Fitting a minibinder to MORN repeat-containing protein 4

How does a small helical protein cover a sheet of aromatic and aliphatic side chains while accommodating the aspartates and arginines scattered around them? That is the problem this site on MORN repeat-containing protein 4 poses for a 91-residue minibinder.

Here is the target: MMEGIQTGVVKCGGYRYDDGTRYIGDWNQRGQKHGMGSMMFSDGTRYDGAFSNGVCSGLGVMCFPDGAKYEGEFMQGWFHGHGVFWRSDGMKYEGEFRGGRIWGLGLITFSDQSHGFPRNEGFFQDCRLVRKKRCPEVIQRAQKVALMARAQCDQGN

And here is the starting binder: MSEEERKEAKKILEEILELIEIQLTEDLTEEEALKIASKIYDLFQKMRNIPIPEFEYAFYKAQAIVAGMAVDREKALKELRKLLKKVRKKM

A model of the two together, with the target as the first chain:
């Protein structure tokens, strides 16, 4: 780390934490992760995407070592807004998140490509389907947001 | 980073995971679930001022576990308890 450089602008650079976690990306004036970056945690978890004031915020992709993945919007470290989540066994949710939980309109797809019976599409609260409702526009938006998150990572490399 | 900051971050993360465990094990009303979610949010705001990546990944992992509970709550609970045990062992 270059000491004494304080320009009032975002800069790009790498950092290695004591536990082996690595970050490469932009930083703000306070020495916090900011802008675009990539973080590889010591357990093998990876994040590629936007940061704000030290936390994942904006569009990003988070991959876990067991194969689970989230592609979508983050707010202050939370899965939030529109996104696509894959569980390690192949189950998928496409739709809205709030505060890290499945909350809002969306669709669950099981590993066999079915949506269950009755169909798991509609309004979710706290990860439970509470009202069945077709919501193709929300599903398409979640897919688009996930694609944008992936594309931003490919472009940033 | 001081040992006091590390202990505080670990304690906050443990409390967050324990609250998530309640969400997975209890039949909560909507009001109760929202109160727990609000408390988790407040705790995370305190923790983000302490950049300890080995605790930070646990927060993201916990969110993935919670997202999976929509289909298999028992699997989510098992995974969360493994994560909590792992966090408690650090330091």
């Amino acid at each position: 780390m270059m000491e004494g450089i304080q320009t009032g602008v975002v800069k790009c650079g790498g950092y290695r934490y004591d536990d082996g976690t690595r970050y490469i990306g932009d930083w703000n004036q306070r020495g916090q992760k900011h802008g675009m970056g990539s973080m590889m945690f010591s357990d093998g978890t990876r994040y590629d995407g936007a940061f704000s004031n030290g936390v994942c915020s904006g569009l990003g992709v988070m991959c876990f070592p067991d194969g689970a993945k989230y592609e979508g919007e983050f707010m202050q470290g939370w899965f939030h807004g529109h996104g696509v989540f894959w569980r390690s066994d192949g189950m998928k949710y496409e739709g809205e998140f709030r505060g890290g939980r499945i909350w809002g309109l969306g669709l669950i797809t099981f590993s066999d490509q079915s949506h269950g019976f009755p169909r798991n599409e509609g309004f979710f609260q706290d990860c439970r389907l509470v009202r069945k409702k077709r919501c193709p526009e929300v599903i398409q938006r979640a897919q688009k947001v996930a694609l944008m998150a992936r594309a931003q990572c490919d472009q940033g490399n | 980073m001081s040992e006091e900051e590390r202990k505080e971050a670990k304690k906050i993360l443990e409390e967050i995971l324990e609250l998530i465990e309640i969400q997975l094990t209890e039949d909560l009303t909507e009001e109760e679930a929202l109160k727990i979610a609000s408390k988790i949010y407040d705790l995370f705001q305190k923790m983000r001022n302490i950049p300890i990546p080995e605790f930070e990944y646990a927060f993201y992992k916990a969110q993935a576990i919670v997202a999976g509970m929509a289909v298999d709550r028992e699997k989510a609970l098992k995974e969360l308890r493994k994560l909590l045990k792992k966090v408690r062992k650090k330091m």

Every structure and verdict here comes from computation, with nothing measured. Edits are always to the binder, and each variant is compared with its parent, the best design so far.

We begin with Tyr60Ile, and the modelled interface deteriorates sharply. On helix 3, the tyrosine lies against the target's Phe41, Cys56, Met62, Phe64 and Gly77. Isoleucine keeps only Phe41 and Cys56, and the binder shifts. A short, branched side chain apparently cannot span this patch as a ring does.

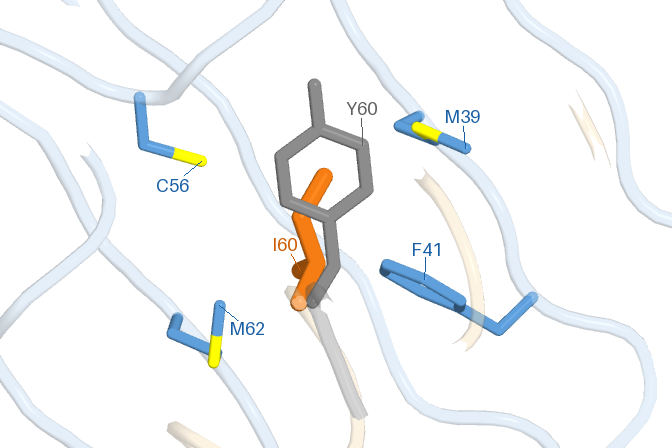
Tyr60Ile, with the old binder laid onto the new pose: old side chain gray, new orange, and target Met39, Phe41, Cys56 and Met62 blue. Each close-up shows one of several predicted models, with close polar atoms joined by dashes; the text goes by what most predictions agree on, which may be fewer bonds.

With Ala67Val, computed binding goes up. Further along helix 3, alanine touches target Phe85 and Ile102, and valine also reaches Phe79 and Phe97. Filling this hydrophobic pocket seems to outweigh losing a salt bridge to target Arg128 and a hydrogen bond to target Arg87. We carry the valine forward.

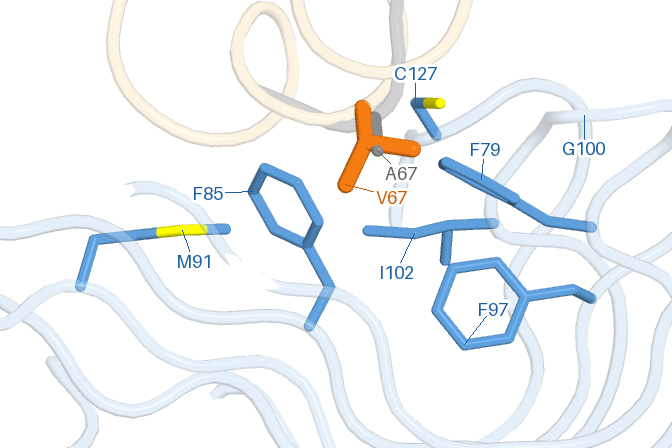
Ala67Val among target Phe79, Phe85, Phe97 and Ile102.

Lys61Arg leaves the score about where it was. Either side chain reaches from helix 3 across target Phe64 to pair with Asp66, so they appear to do the same job. The parent stays.

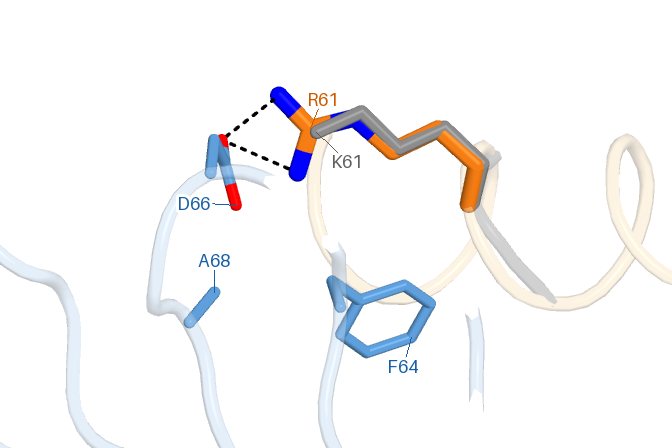
Lys61Arg beside target Phe64 and Asp66.

Gln23Val + Tyr41Leu + Tyr60Phe also scores level and is set aside. Hydrogen bonds from binder positions 23 and 41 to target Arg101 and Gln76 disappear, though leucine still meets target Trp78. Phenylalanine keeps all the partners of binder Tyr60, suggesting that the ring matters more than its hydroxyl.

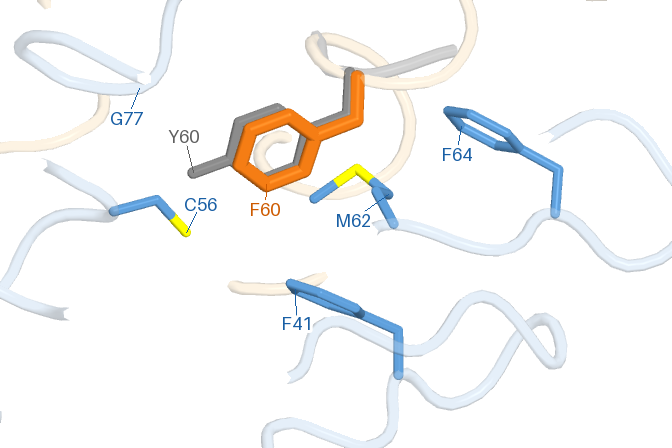
Tyr60Phe with target Phe41, Cys56, Met62, Phe64 and Gly77.

Glu54Asp + Glu56Ala + Ala64Asp is far inferior by the score. The binder can no longer be placed reliably, so we have only the old contacts. Binder Ala64 sits against target Phe64 and Phe85, where burying a carboxylate should be costly. That is a plausible cause, but the other edits, near target Asp19 and Phe41, may contribute.

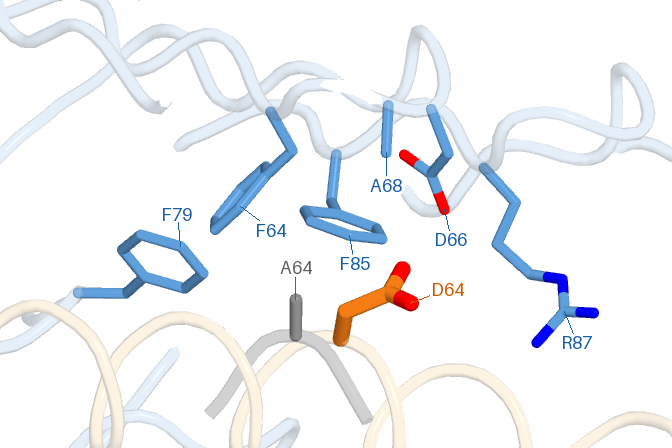
Ala64Asp with target Phe64, Asp66, Phe79 and Phe85.

Glu56Tyr sends computed binding steeply down. The glutamate on helix 3 rests against target Phe41, whereas tyrosine gives that up and merely grazes target Val55. Perhaps the rigid ring cannot fit where the flexible chain lies.

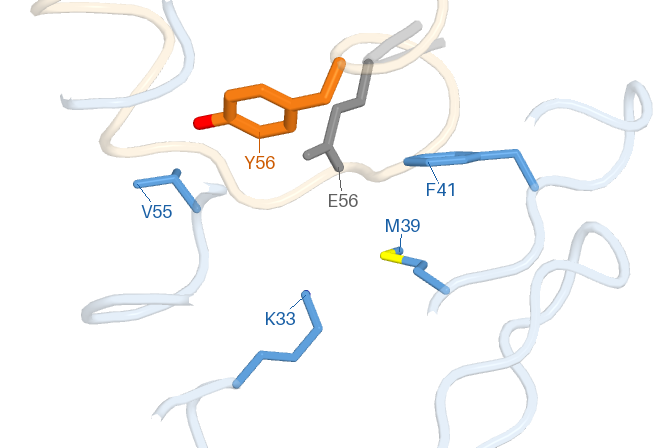
Glu56Tyr near target Lys33, Met39, Phe41 and Val55.

Next is Ala37Leu, and the modelled interface improves. From helix 2, alanine hardly reaches target Arg101, while leucine settles against it, presumably using the arginine's hydrocarbon stem. Binder Asp27 also regains its salt bridge to target Arg128. This becomes the parent.

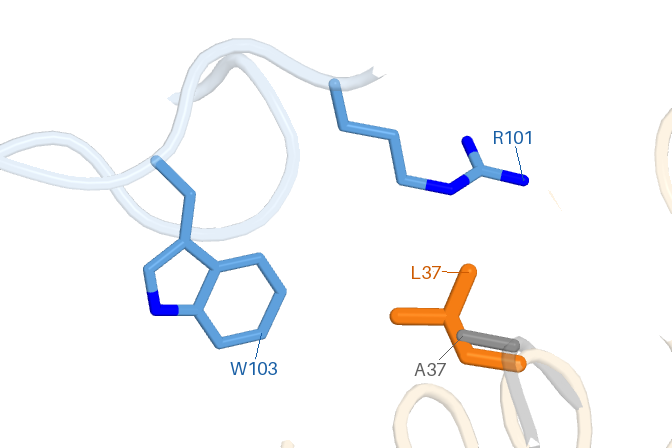
Ala37Leu beside target Arg101 and Trp103.

Glu26Val makes no real difference to computed binding. Neither residue at this loop position holds a lasting contact with the target, and the edit is dropped.

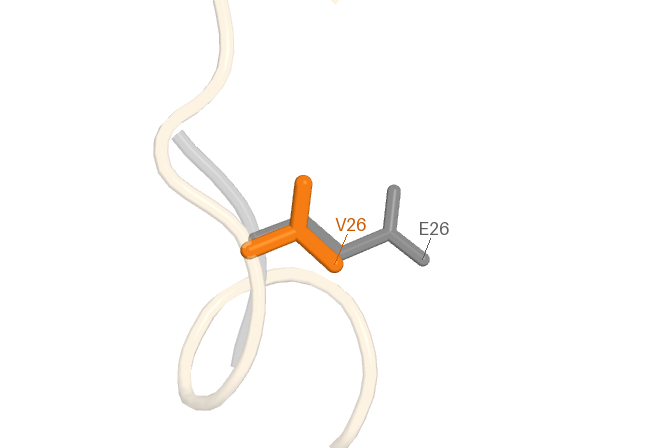
Glu26Val, with no target residue near enough to draw.

Glu26Lys + Phe44Tyr + Lys61Arg is superior by the score. Binder position 26 still has no stable partner. The ring at 44, on helix 2, moves its contact from target Gly77 to Trp78, and the new arginine pairs with target Asp43 instead of Asp66. Aromatic packing may help, especially as Lys61Arg alone changes little, but we cannot separate the contributions. All three edits go forward.

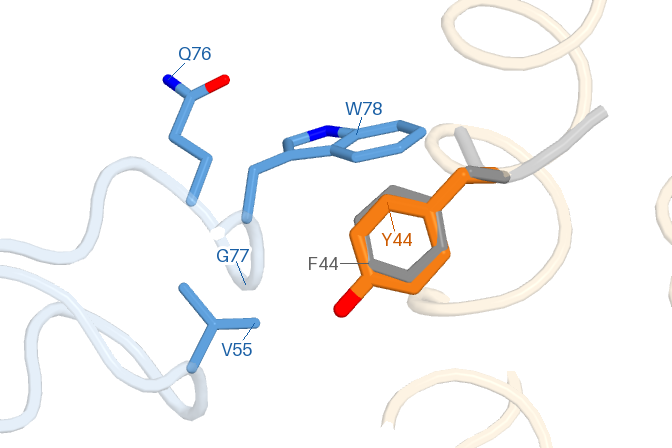
Phe44Tyr near target Val55, Gln76, Gly77 and Trp78.

With Gln23Thr + Tyr41Ile + Val67Trp, the modelled interface deteriorates badly. Threonine preserves the hydrogen bond to target Arg101, but isoleucine only brushes target Trp78. Tryptophan finds the backbone of target Gly100 while losing Phe79 and Phe85, and binder Tyr60 parts from target Phe64. A pocket that suits valine may be overfilled, although the loosened packing at binder position 41 could matter too.

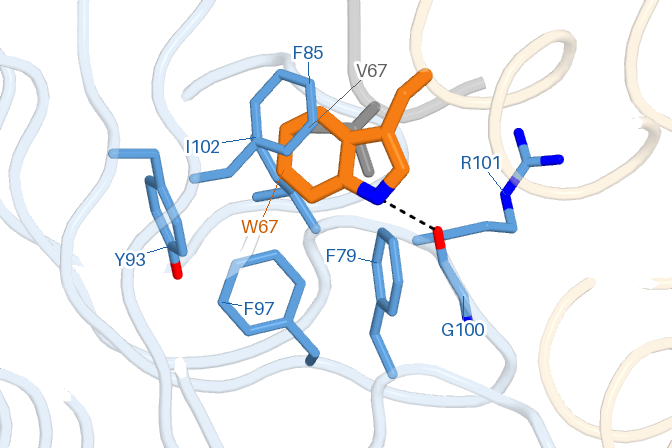
Val67Trp among target Phe79, Phe85, Phe97, Gly100 and Ile102.

For Asp27Trp + Arg48Asn + Val71Leu, computed binding goes down a long way. Tryptophan touches target Arg128 but cannot replace the salt bridge, and the shorter asparagine loses target Gln76. Leucine, on helix 3, keeps target Met91 and Phe110 but loses Ile108, possibly a matter of side-chain shape. Any of these losses could be responsible.

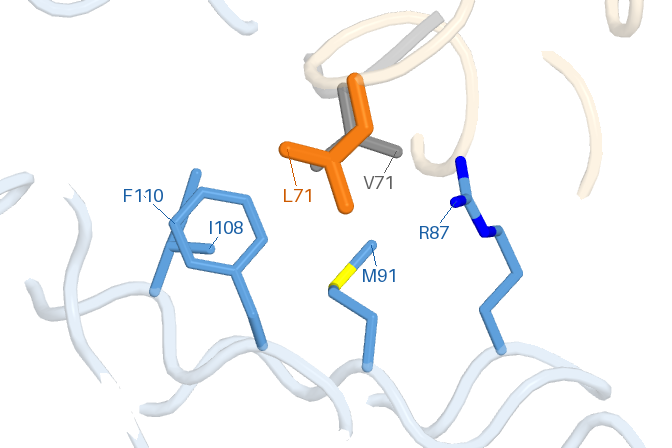
Val71Leu with target Arg87, Met91, Ile108 and Phe110.

Tyr41Leu + Glu54Arg + Arg73His roughly ties with the parent, which stays. Leucine again holds target Trp78 without bonding to Gln76. The other edits remove like charges from beside target Asp19 and Arg128, which sounds helpful, but no salt bridge forms and we see no net benefit.

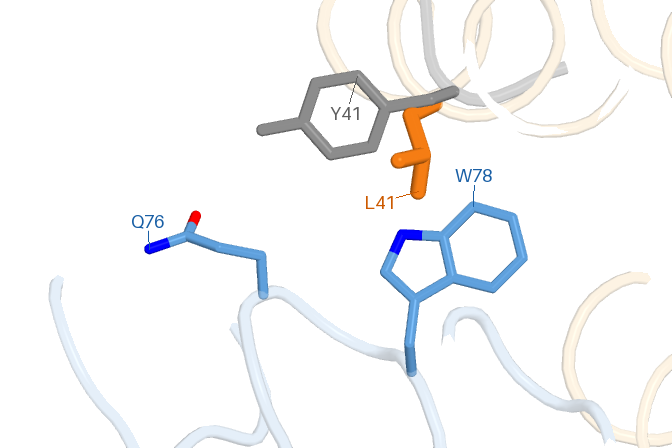
Tyr41Leu beside target Gln76 and Trp78.

Leu37Arg + Tyr44Phe + Ala70Tyr comes out inferior by the score. Where binder Ala70 touches target Cys127, tyrosine reaches Met91, Ile108 and Phe124 and hydrogen-bonds to Asn120. Meanwhile, binder position 37 trades target Arg101 for Trp103, position 44 slips from target Trp78 to Gly77, and the salt bridge to target Arg128 goes. The new contacts apparently do not pay for what is disturbed.

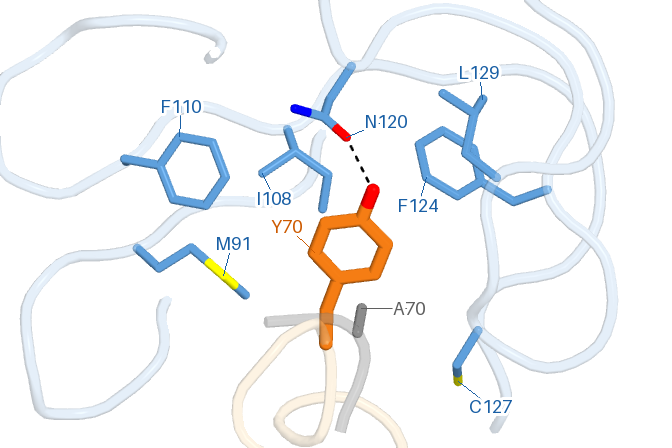
Ala70Tyr among target Met91, Ile108, Asn120, Phe124 and Cys127.

After Ala33Ser, computed binding holds steady. This helix 2 position loosens its contact with target Asp126, and the added hydroxyl gains no hydrogen bond across the interface. We keep alanine.

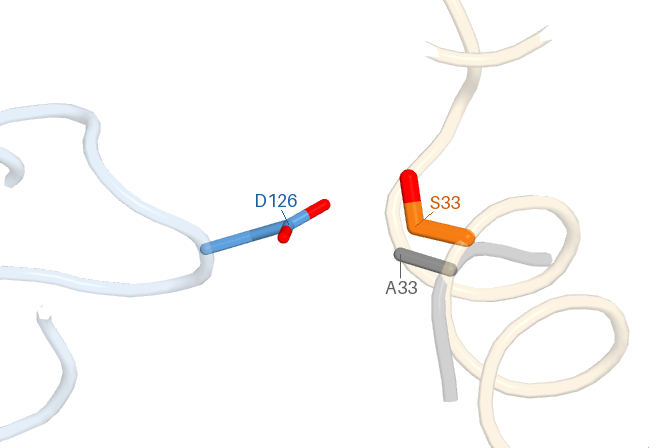
Ala33Ser next to target Asp126.

Ile20Lys + Glu30Trp + Arg61Lys makes the modelled interface deteriorate severely. The lysine on helix 1 brings a positive charge close to target Arg101, while the one at 61 keeps target Phe64 but has no salt bridge. Tryptophan adds contact with target Trp103. Repulsion together with a lost charge pair is a reasonable reading, though neither is isolated.

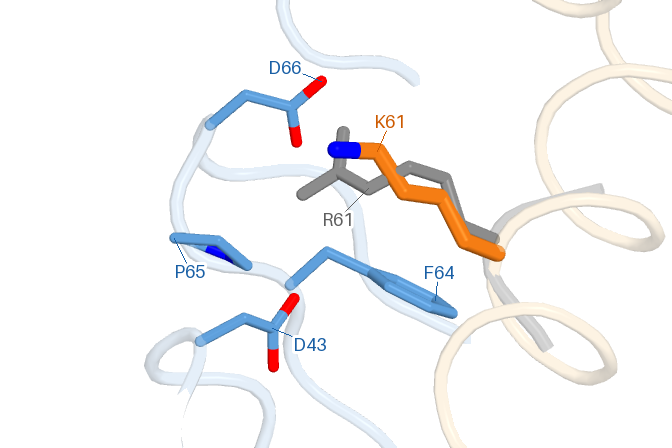
Arg61Lys near target Asp43, Phe64 and Asp66.

Arg48Lys is about even by the score and is not kept. Arginine on helix 2 leans on target Val55 and Gln76. Lysine instead hydrogen-bonds to that glutamine as binder Tyr41 lets go of it, which looks like a fair exchange.

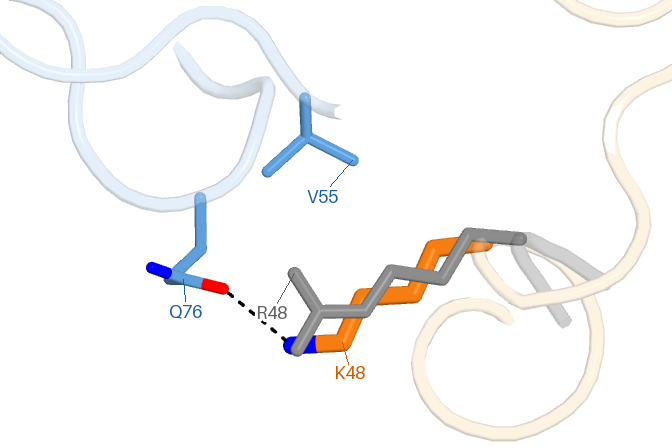
Arg48Lys beside target Val55 and Gln76.

With Ile40Met + Pro53Asp + Tyr57Ile, computed binding goes down. Methionine retains target Trp78, and isoleucine retains target Phe41 and Asp43. The proline opening helix 3, however, covers target Tyr17, Asp19, Thr21 and Phe41, and aspartate keeps only Tyr17. Swapping a compact nonpolar ring for an acid near another acid is the likeliest trouble.

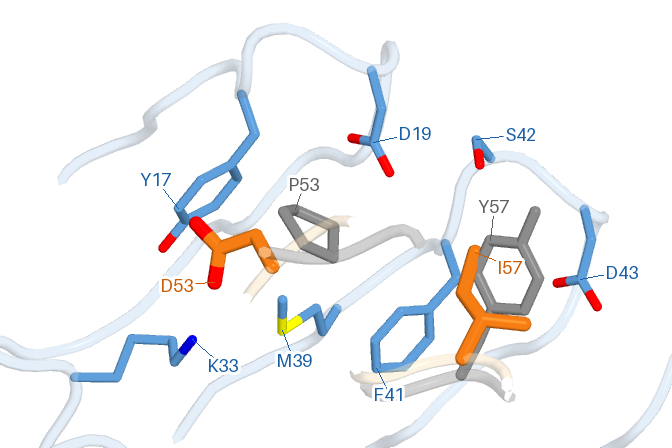
Pro53Asp and Tyr57Ile with target Tyr17, Asp19, Met39, Phe41 and Asp43.

Leu34Glu + Leu37Gln + Tyr57Ala improves the modelled interface, and all three edits are kept. Glutamate abandons target Trp103, and alanine keeps target Phe41 but loses Asp43. Glutamine exchanges packing against target Arg101 for a hydrogen bond to the backbone of Gly99. That bond may help, but with so much packing lost, the contacts do not fully explain the gain.

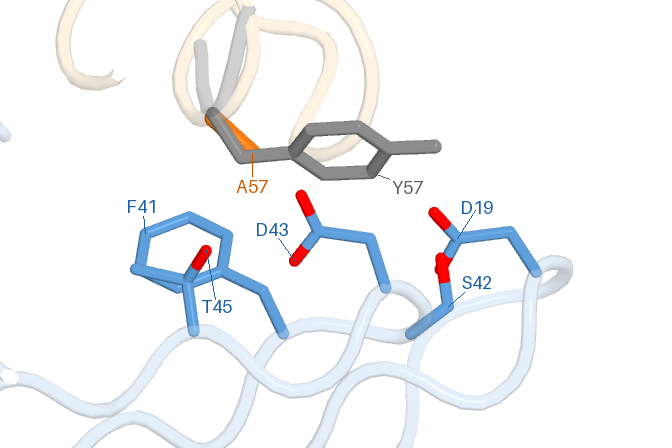
Tyr57Ala near target Asp19, Phe41 and Asp43.

That variant is the best overall, far superior to the start by the score and with a confidently predicted interface. It carries Glu26Lys + Leu34Glu + Ala37Gln + Phe44Tyr + Tyr57Ala + Lys61Arg + Ala67Val.

Here is its sequence: MSEEERKEAKKILEEILELIEIQLTKDLTEEEAEKIQSKIYDLYQKMRNIPIPEFEAAFYRAQAIVVGMAVDREKALKELRKLLKKVRKKM

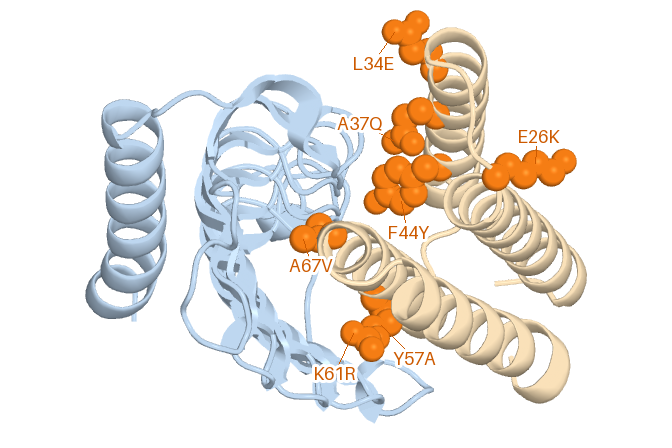
The final complex, with the target pale blue, the binder pale orange, and side chains that differ from the start as orange spheres.

So what does this target want? The predictions favor a helix 3 whose side chains are sized to the hydrophobic sheet: proline at 53, an aromatic ring at 60, alanine at 64, and valine at 67 and 71. Single edits support the choices at 60 and 67, while the others rest on combined changes. Alongside them, binder Gln63, never varied, bonds to the target's backbone, and a positive residue at 61 pairs with a target aspartate. On helix 2, the favored designs gather nonpolar or aromatic residues at 40, 41 and 44 around target Trp78, and use leucine or glutamine at 37 to reach the loop bearing target Gly99 and Arg101.

The predictions disfavor isoleucine at binder position 60 and tyrosine at 56. More tentatively, they warn against acids at 53 or 64, bulky rings at 67 or 70, and a positive charge at 20, facing target Arg101.